The target is a bacterial YCII-related domain-containing protein, with the sequence: MSRYRLVVLSEPTAGKEDEYNEWYDQQHLGDLVAVDGIESAQRFRRVDGLPSEAAQVAPQRYLALYEIETDNIEDVLGDLMKRAGTTAMPISEALDLANATPWVFEEIGEPRKSEPPVS

The starting binder is an antibody Fv, with the sequences: VH: EVQLQQSGPELVKPGASVKISCKASGYTNINTAMNWVKQSHGKNLEWIGLIFPYDDKTRYNQKFKGKATLTVDKSSRTAYMELLSLTSEDSAVYYCARGSFWITLFDVWGAGTTVTVSS VL: DIQMTQTTSSLSASLGDRVTISCRASQDEDGPVHWYQQKPDGTVNLLIFYNKLKNSGVPSRFSGSGSGTDYSLTISNLEQEDIATYFCQQADMDYITFGGGTKLEIK

The two are predicted to dock like this:
């Protein structure tokens, strides 16, 4: 099996940010991990106010990151596409779909963890 | 704002080939598929296929395999469709359309290119 | 293969009317349906996606509904600018299918 990350940057529809976050957290993440091969889901918010020298600003305010383990990534994505917009995976009007950008990356190495400092 | 600019009308003879173009401008998302759609006699819409500009991968409607060839020139952000061995049945308006989110939701369409195969 | 049928190919209605355009899938697929508007000049716009969600800028008089094999697009309080042909679409990874279109004209 190979490991992948599905990376989704997205924005709430103007004026519906609370509704967007509620739908994402209470419904959507659960629906995503119900897809066979999607192992986990986690959401992140863009950090604002950083100096321009330190980081560039992503155009979307929110990130959802999904871990995928599968023998066939196209089967996972196909299942996801069939579910989206149905009762199995409702889509909210609070999601600005035109600004949602999915990417799929394949894992090419093992995670590296930090070592405890030597005192 | 994303806009799709298609090449002008084509008048061609039976048995010839034609290559029509679709240039994207106002590009803000690099992972969108470019789709092609045939409209016969101002009514029926048929999906021909798609191409990813990132890696040139294509998917075709089985009906159009061997009839249509999709390519892309990334440097000019122009997608192309070549139609082979033209007959009167190929006379139609051909649209390019940007796939949004999951590649099969067409949120931006070109104005269409009329292909007329002379008798 | 899924076939999408729009039984009504042409429909005439008066300004202010409520109009419903139907679309039926040949198989009971719980897949999403999208609706497109093609203006008389050939311009195509996405109206409704995932059965009922309105695209940005779409007037509130447009709504979508349906599940299983039966889907519809409803226009309440019909306006002159709604003269167009309306297409439904269903899709998965392997195929994309459009309905035959319903041409809407105003008396």
């Amino acid at each position: 099996m190979s490991r992948y990350r599905l990376v989704v940057l997205s924005e709430p529809t103007a004026g519906k940010e609370d509704e967007y976050n509620e739908w994402y957290d209470q419904q959507h993440l659960g629906d995503l991990v119900a897809v066979d091969g999607i192992e986990s889901a986690q959401r992140f918010r863009r950090v604002d106010g950083l100096p321009s020298e330190a980081a560039q600003v992503a155009p979307q305010r929110y990130l959802a990151l999904y871990e995928i383990e599968t023998d066939n990534i196209e089967d996972v994505l196909g299942d996801l596409m069939k579910r989206a917009g149905t009762t199995a995976m409702p889509i909210s009007e609070a999601l600005d779909l035109a600004n949602a950008t999915p990417w799929v990356f394949e894992e090419i190495g093992e995670p590296r963890k930090s070592e405890p400092p030597v005192s | 704002e994303v806009q799709l600019q298609q090449s002008g009308p084509e008048l061609v003879k039976p048995g010839a080939s034609v290559k029509i173009s679709c240039k994207a401008s106002g590009y803000t998302n690099i992972n969108t598929a470019m789709n092609w759609v045939k409209q016969s006699h101002g009514k029926n819409l048929e999906w021909i296929g798609l191409i990813f500009p990132y890696d040139d991968k294509t998917r075709y409607n089985q009906k159009f395999k061997g009839k249509a060839t999709l390519t892309v020139d990334k440097s000019s952000r122009t997608a192309y469709m070549e139609l082979l061995s033209l007959t009167s049945e190929d006379s139609a308006v051909y649209y390019c359309a940007r796939g949004s989110f999951w590649i099969t939701l067409f949120d931006v369409w070109g104005a269409g290119t009329t292909v007329t195969v002379s008798s | 293969d899924i076939q999408m049928t729009q039984t009504t190919s042409s429909l005439s209605a008066s300004l202010g009317d409520r109009v419903t355009i139907s679309c039926r899938a040949s198989q009971d697929e719980d897949g999403p349906v999208h609706w497109y508007q093609q203006k008389p000049d050939g311009t195509v716009n996405l109206l409704i996606f995932y059965n009922k969600l309105k695209n940005s800028g779409v007037p509130s008089r447009f709504s979508g509904s349906g599940s299983g094999t039966d889907y519809s697009l409803t226009i309440s309080n019909l306006e002159q600018e709604d003269i167009a042909t309306y297409f439904c679409q269903q899709a998965d990874m392997d195929y994309i299918t459009f309905g035959g279109g319903t041409k809407l004209e105003i008396k």

The site spans a helix bearing Glu74, Met81 and Lys82, a loop including Gly85 and Ile91 to Glu93, a helical turn at Leu97, and strand residues Leu6, Pro102 and Trp103. Residues marked heavy or light belong to the binder, numbered sequentially along each chain, and all others belong to the target. All structures and binding effects described here are computed, not measured. Each design is compared with the parent, the best design up to that point.

The first design combines heavy Trp102 to Leu in CDR-H3 with light Leu53 to Met in CDR-L2, and is expected to be a weaker binder. In the parent, the tryptophan lies against Leu6, Leu80, Met81 and Pro102, and the leucine against Ile91 and Glu93. The edited complex cannot be modelled reliably, and neither edit can be singled out.

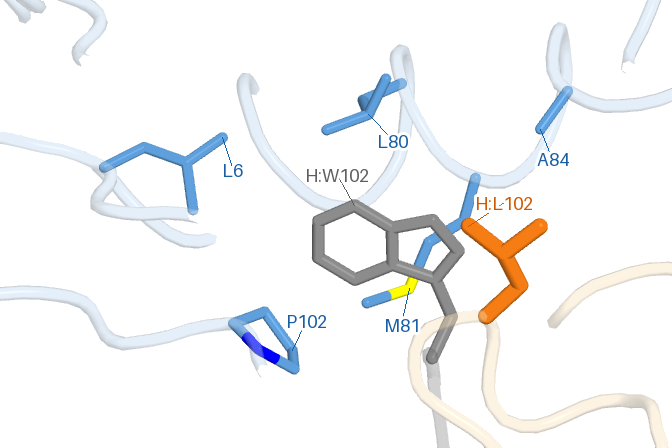
Heavy Trp102 to Leu near Leu6, Leu80, Met81 and Pro102, with the old side chain gray, the new one orange and target residues blue. The close-ups each come from a single predicted structure, whose polar contacts are dashed; the description keeps to bonds found in a majority of the models.

Heavy Asn31 to Arg in CDR-H1, together with light Pro32 to Gly in CDR-L1, leaves predicted stability about unchanged. Neither new residue holds a contact, whereas the asparagine rested on Trp103 and the proline grazed the target. As the binder shifts, heavy Phe101 leaves Leu97 and heavy Lys57 forms a salt bridge with Glu74, changes that may offset each other.

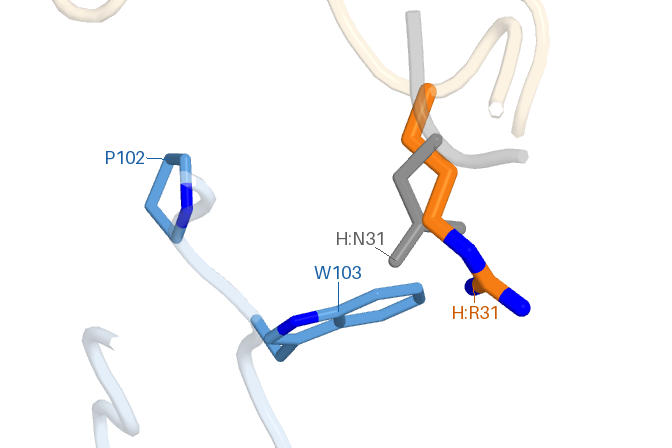
Heavy Asn31 to Arg, with Pro102 and Trp103.

Light Gly31 to Arg in CDR-L1 is predicted to stabilize the complex. The glycine only brushes Lys82, while arginine packs against it, so added contact between the long side chains may outweigh their like charges. The salt bridge from heavy Lys57 to Glu74 also reappears. This design becomes the parent.

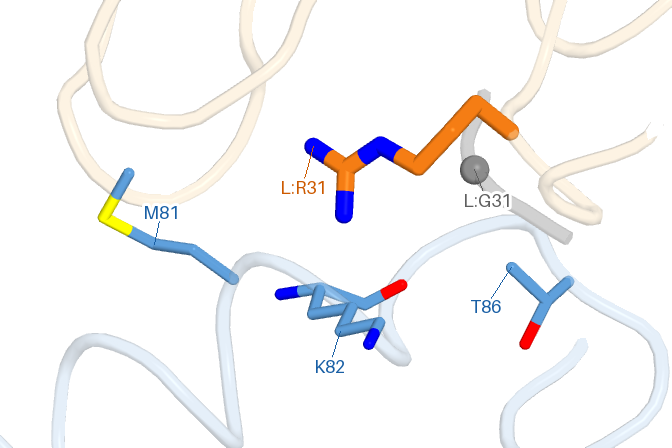
Light Gly31 to Arg, with Met81, Lys82 and Thr86.

With light Leu53 to Met alone, the design is expected to be a weaker binder. Methionine keeps contact with Ser92 and Glu93 but loses Ile91, although heavy Phe101 gains Pro102. The branched leucine probably fits this loop better than a flexible, unbranched chain.

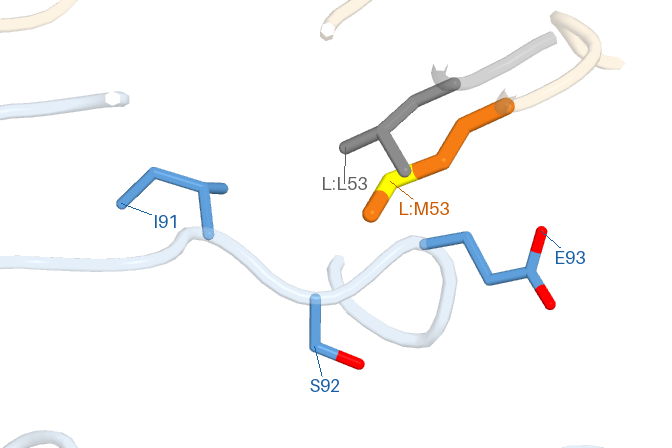
Light Leu53 to Met, with Ile91, Ser92 and Glu93.

Light Tyr50 to Trp, also in CDR-L2, is predicted to destabilize the complex. The larger ring retains Gly85 and Ile91 but trades Ala84 for Leu97, and heavy Phe101 again gains Pro102. Tyrosine may simply match the shape of the loop more closely.

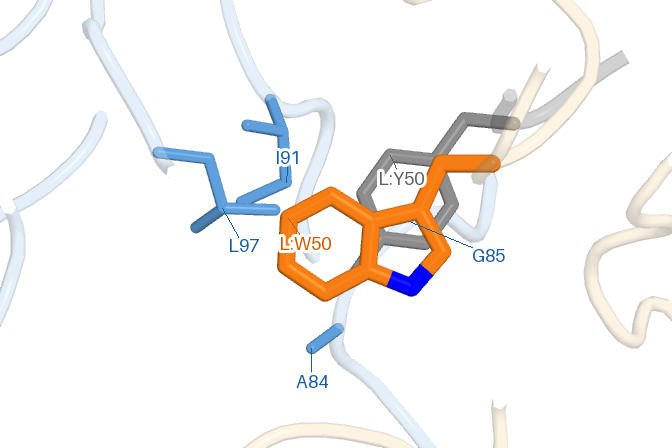
Light Tyr50 to Trp, with Ala84, Gly85, Ile91 and Leu97.

After heavy Ile30 to Pro in CDR-H1, the design is expected to bind about as well as the parent. Neither residue makes a lasting target contact, and the neighbouring heavy Asn31 slips off Trp103 at no evident cost.

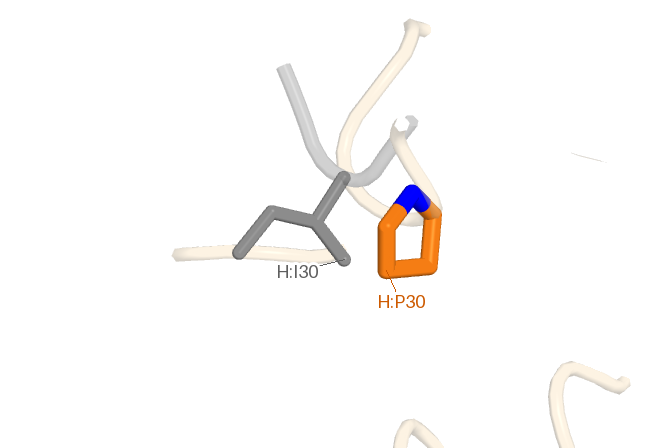
Heavy Ile30 to Pro, with the old binder laid onto the new pose and no target residue near enough to draw.

Pairing heavy Trp102 to Leu with light Leu53 to Lys is predicted to destabilize the complex greatly. The edits shrink a side chain seated in a hydrophobic patch and introduce a charge where leucine covers Ile91. No dependable structure emerges to show which matters more.

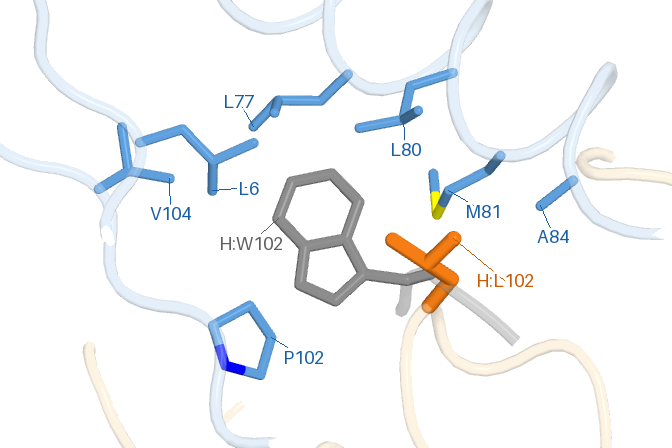
Heavy Trp102 to Leu, with Leu6, Leu77, Leu80, Met81 and Pro102.

Light Pro32 to Ala and light Met93 to Trp together give what is expected to be a stronger binder. Alanine settles against Gly85, which proline only skimmed. In CDR-L3, tryptophan keeps methionine's contacts with Gly78 and Met81 and extends to Glu74, plausibly because a broad ring can lie over the small glycine in the helix. On the heavy chain, Phe101 gains Pro102 and Leu105 loses Leu97. The two contributions cannot be separated, and both edits pass to the new parent.

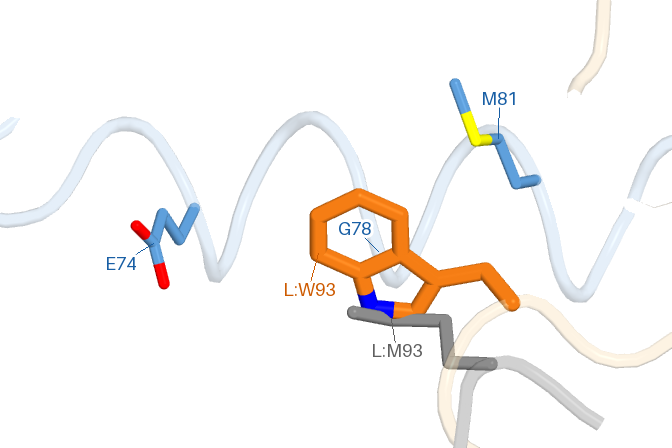
Light Met93 to Trp, with Glu74, Gly78 and Met81.

Heavy Asp56 to Gly in CDR-H2 makes little difference to predicted stability. This is consistent with the position having no persistent target contact before or after the edit.

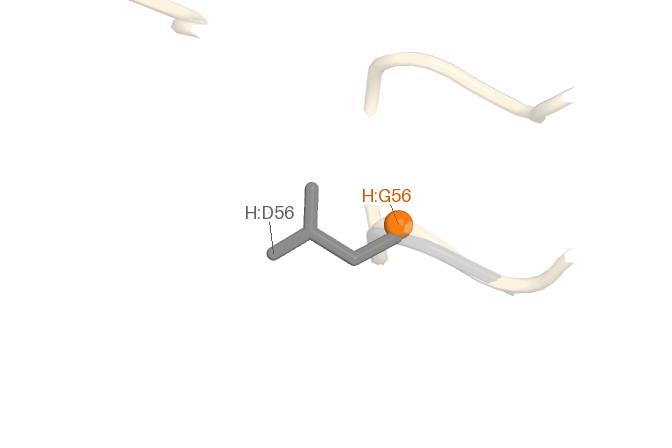
Heavy Asp56 to Gly, with no target residue near enough to draw.

Light Val33 to Ala in CDR-L1 is predicted to stabilize the complex. Neither side chain steadily touches the target, so the contacts do not explain the gain, though a smaller residue might let the loop settle differently. The edit is carried forward.

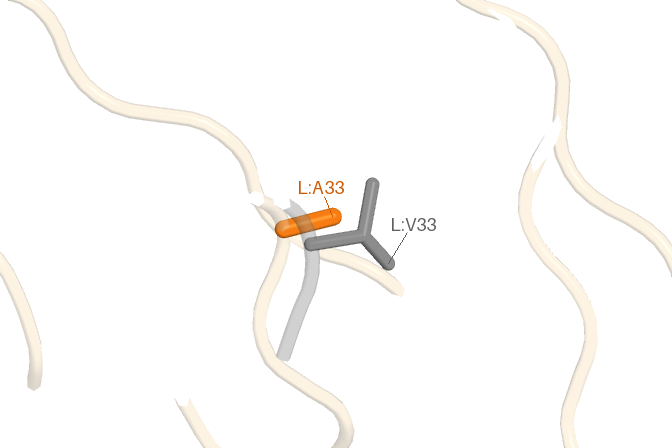
Light Val33 to Ala, with no target residue near enough to draw.

A design with both heavy Trp102 to Phe and light Trp93 to Phe is expected to be a much weaker binder. Heavy Phe102 no longer reaches Leu6 or Leu77. Light Phe93 also loses Leu77 and, lacking a ring nitrogen, cannot keep the hydrogen bond that tryptophan makes to Glu74 in the parent. Light Asp30 leaves Thr86 as well. Either edit, or both, could be responsible.

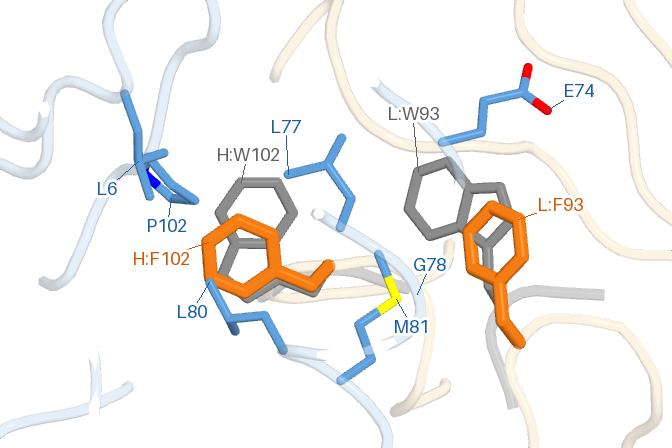
Heavy Trp102 to Phe and light Trp93 to Phe, with Leu6, Glu74, Leu77, Met81 and Pro102.

Light Leu53 to Gln is predicted to destabilize the complex markedly. Glutamine hydrogen bonds to the backbone of Ile91 and Glu93 but no longer packs against Ile91, and light Trp93 loses its packing on Glu74. Polar bonds, which must compete with water, appear to be a poor replacement for the nonpolar contact.

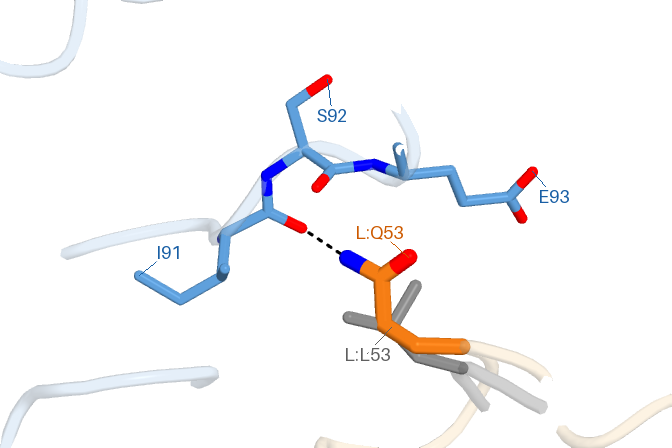
Light Leu53 to Gln, with Ile91, Ser92 and Glu93.

Light Phe49 to Trp, in the framework, is expected to be neither a stronger nor a weaker binder. The new ring keeps Leu97 and adds Ile91, but this brings no clear benefit, and phenylalanine is retained.

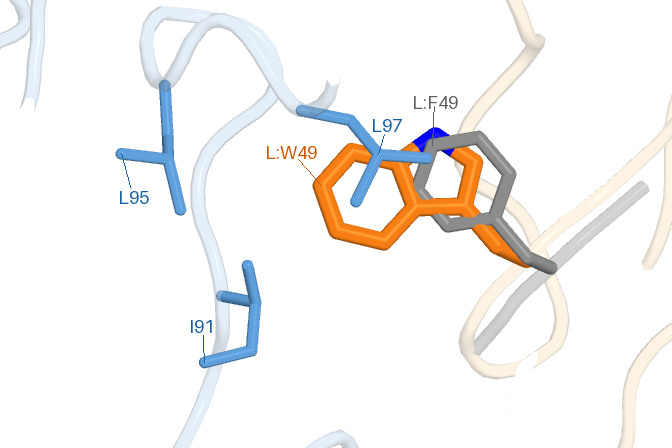
Light Phe49 to Trp, with Ile91, Leu95 and Leu97.

Heavy Ser100 to Arg combined with heavy Trp102 to Leu is predicted to stabilize the complex. Serine has no stable contact, whereas arginine reaches from CDR-H3 to pack on Ala98 and hydrogen bond to the backbone of Leu97, Ala98 and Ala100. Its guanidinium group is well suited to the carbonyls exposed where a helix ends. The leucine keeps Leu77 and Pro102 while giving up Leu6, Leu80 and Met81, and heavy Asn31 gains a hydrogen bond to the Pro102 backbone. The new bonds may compensate for the lost packing, although neither edit is tested alone. Both enter the parent.

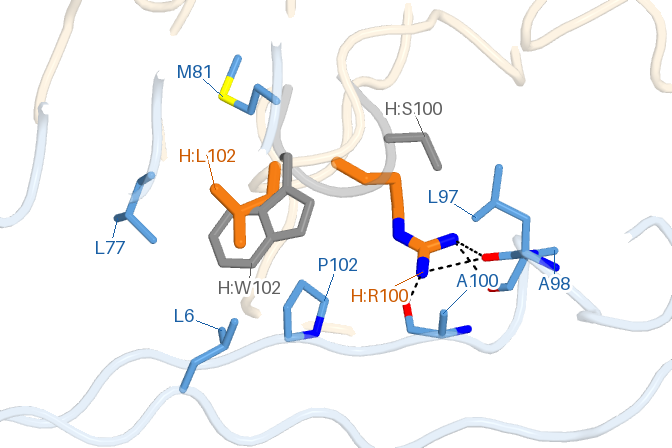
Heavy Trp102 to Leu and heavy Ser100 to Arg, with Leu77, Leu97, Ala98, Ala100 and Pro102.

Heavy Asn31 to Gln with light Leu53 to Arg yields what is expected to be a far weaker binder. The longer glutamine stays on Trp103 but loses the bond to Pro102. Arginine bonds to the backbone of Ser92 and Leu95 and touches Glu93 and Leu97, but abandons Ile91. Light Asp30 and light Ala32 also lose their contacts, and light Trp93 its bond to Glu74, suggesting a wider loosening.

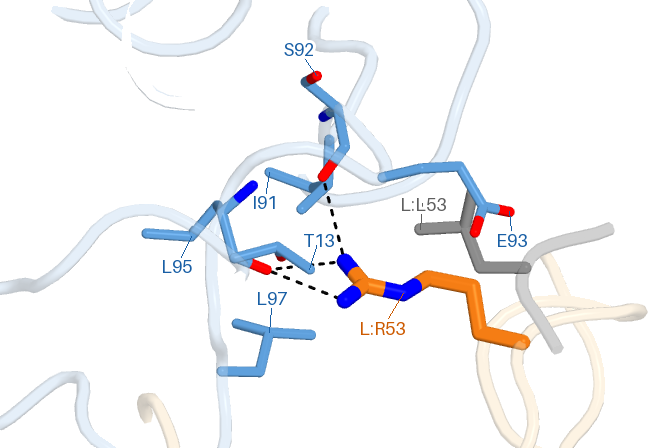
Light Leu53 to Arg, with Ile91, Ser92, Glu93, Leu95 and Leu97.

Heavy Ile103 to Arg in CDR-H3, paired with light Leu53 to Arg, is predicted to destabilize the complex severely. Both edits put a charge in place of a nonpolar side chain, one resting on Leu97 and the other on Ile91. The modelled arrangement is too uncertain for new contacts to be assigned.

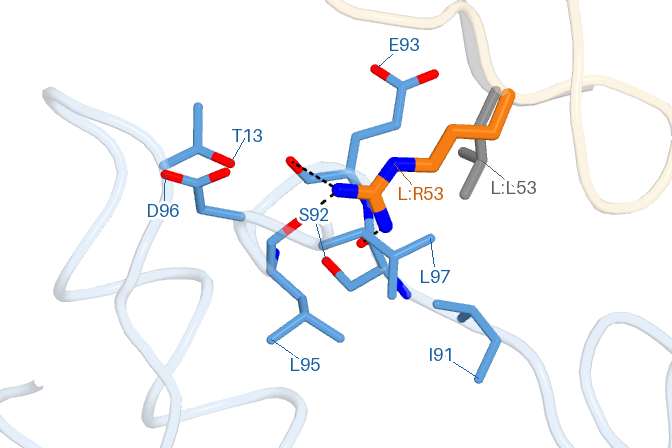
Light Leu53 to Arg, with Ile91, Glu93, Asp96 and Leu97.

Light Leu53 to Arg by itself is also expected to be a much weaker binder. Arginine again bonds to the backbone of Ser92 and Leu95 and loses Ile91, with no salt bridge to the adjacent Glu93. Heavy Leu102 gains Leu6, apparently to little avail. This edit could therefore account for the two preceding losses, leaving the effects of their heavy-chain edits unresolved.

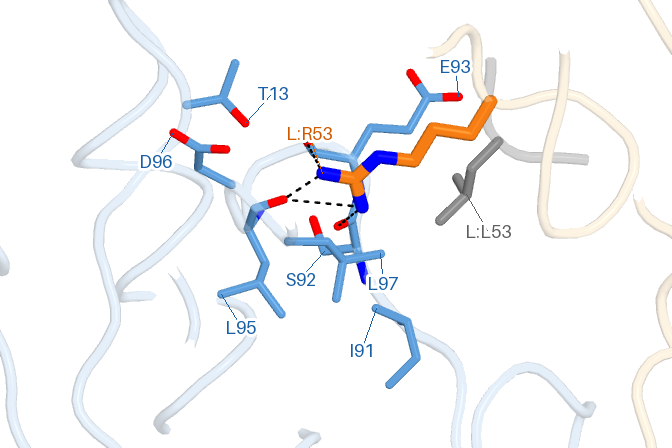
Light Leu53 to Arg, with Ile91, Ser92, Glu93 and Leu95.

The best design overall carries heavy Ser100 to Arg and Trp102 to Leu, and light Gly31 to Arg, Pro32 to Ala, Val33 to Ala and Met93 to Trp. Its interface is modelled with confidence, and it is expected to be a far stronger binder than the starting Fv. Its sequences are: VH: EVQLQQSGPELVKPGASVKISCKASGYTNINTAMNWVKQSHGKNLEWIGLIFPYDDKTRYNQKFKGKATLTVDKSSRTAYMELLSLTSEDSAVYYCARGRFLITLFDVWGAGTTVTVSS VL: DIQMTQTTSSLSASLGDRVTISCRASQDEDRAAHWYQQKPDGTVNLLIFYNKLKNSGVPSRFSGSGSGTDYSLTISNLEQEDIATYFCQQADWDYITFGGGTKLEIK

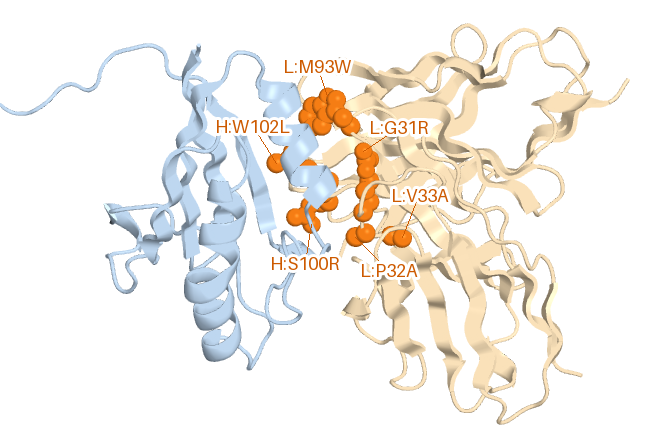
The whole final complex, with the target pale blue, the binder pale orange and side chains that differ from the start as orange spheres.

The predictions favor a largely nonpolar interface with a few well-placed hydrogen bonds. On the light chain, the clearest preferences are Leu53 against Ile91 and Tyr50 along Ala84 and Gly85, while Leu97 accepts either aromatic tested at light position 49. In CDR-L1, they favor the long Arg31 beside Lys82 and a small residue at position 33. Light Trp93 spanning Glu74 to Met81 and light Ala32 against Gly85 are supported as a pair.

On the heavy chain, the predictions favor Arg100 reaching the backbone from Leu97 to Ala100, together with Leu102 against Leu77 and Pro102. Heavy Phe101 and Ile103 add hydrophobic cover, and heavy Asn31 bonds to the Pro102 backbone. The changes to avoid are enlarging light Tyr50 to tryptophan, placing phenylalanine at heavy 102 and light 93 together, and above all putting a polar or charged residue at light 53, where new hydrogen bonds do not appear to repay the loss of packing on Ile91.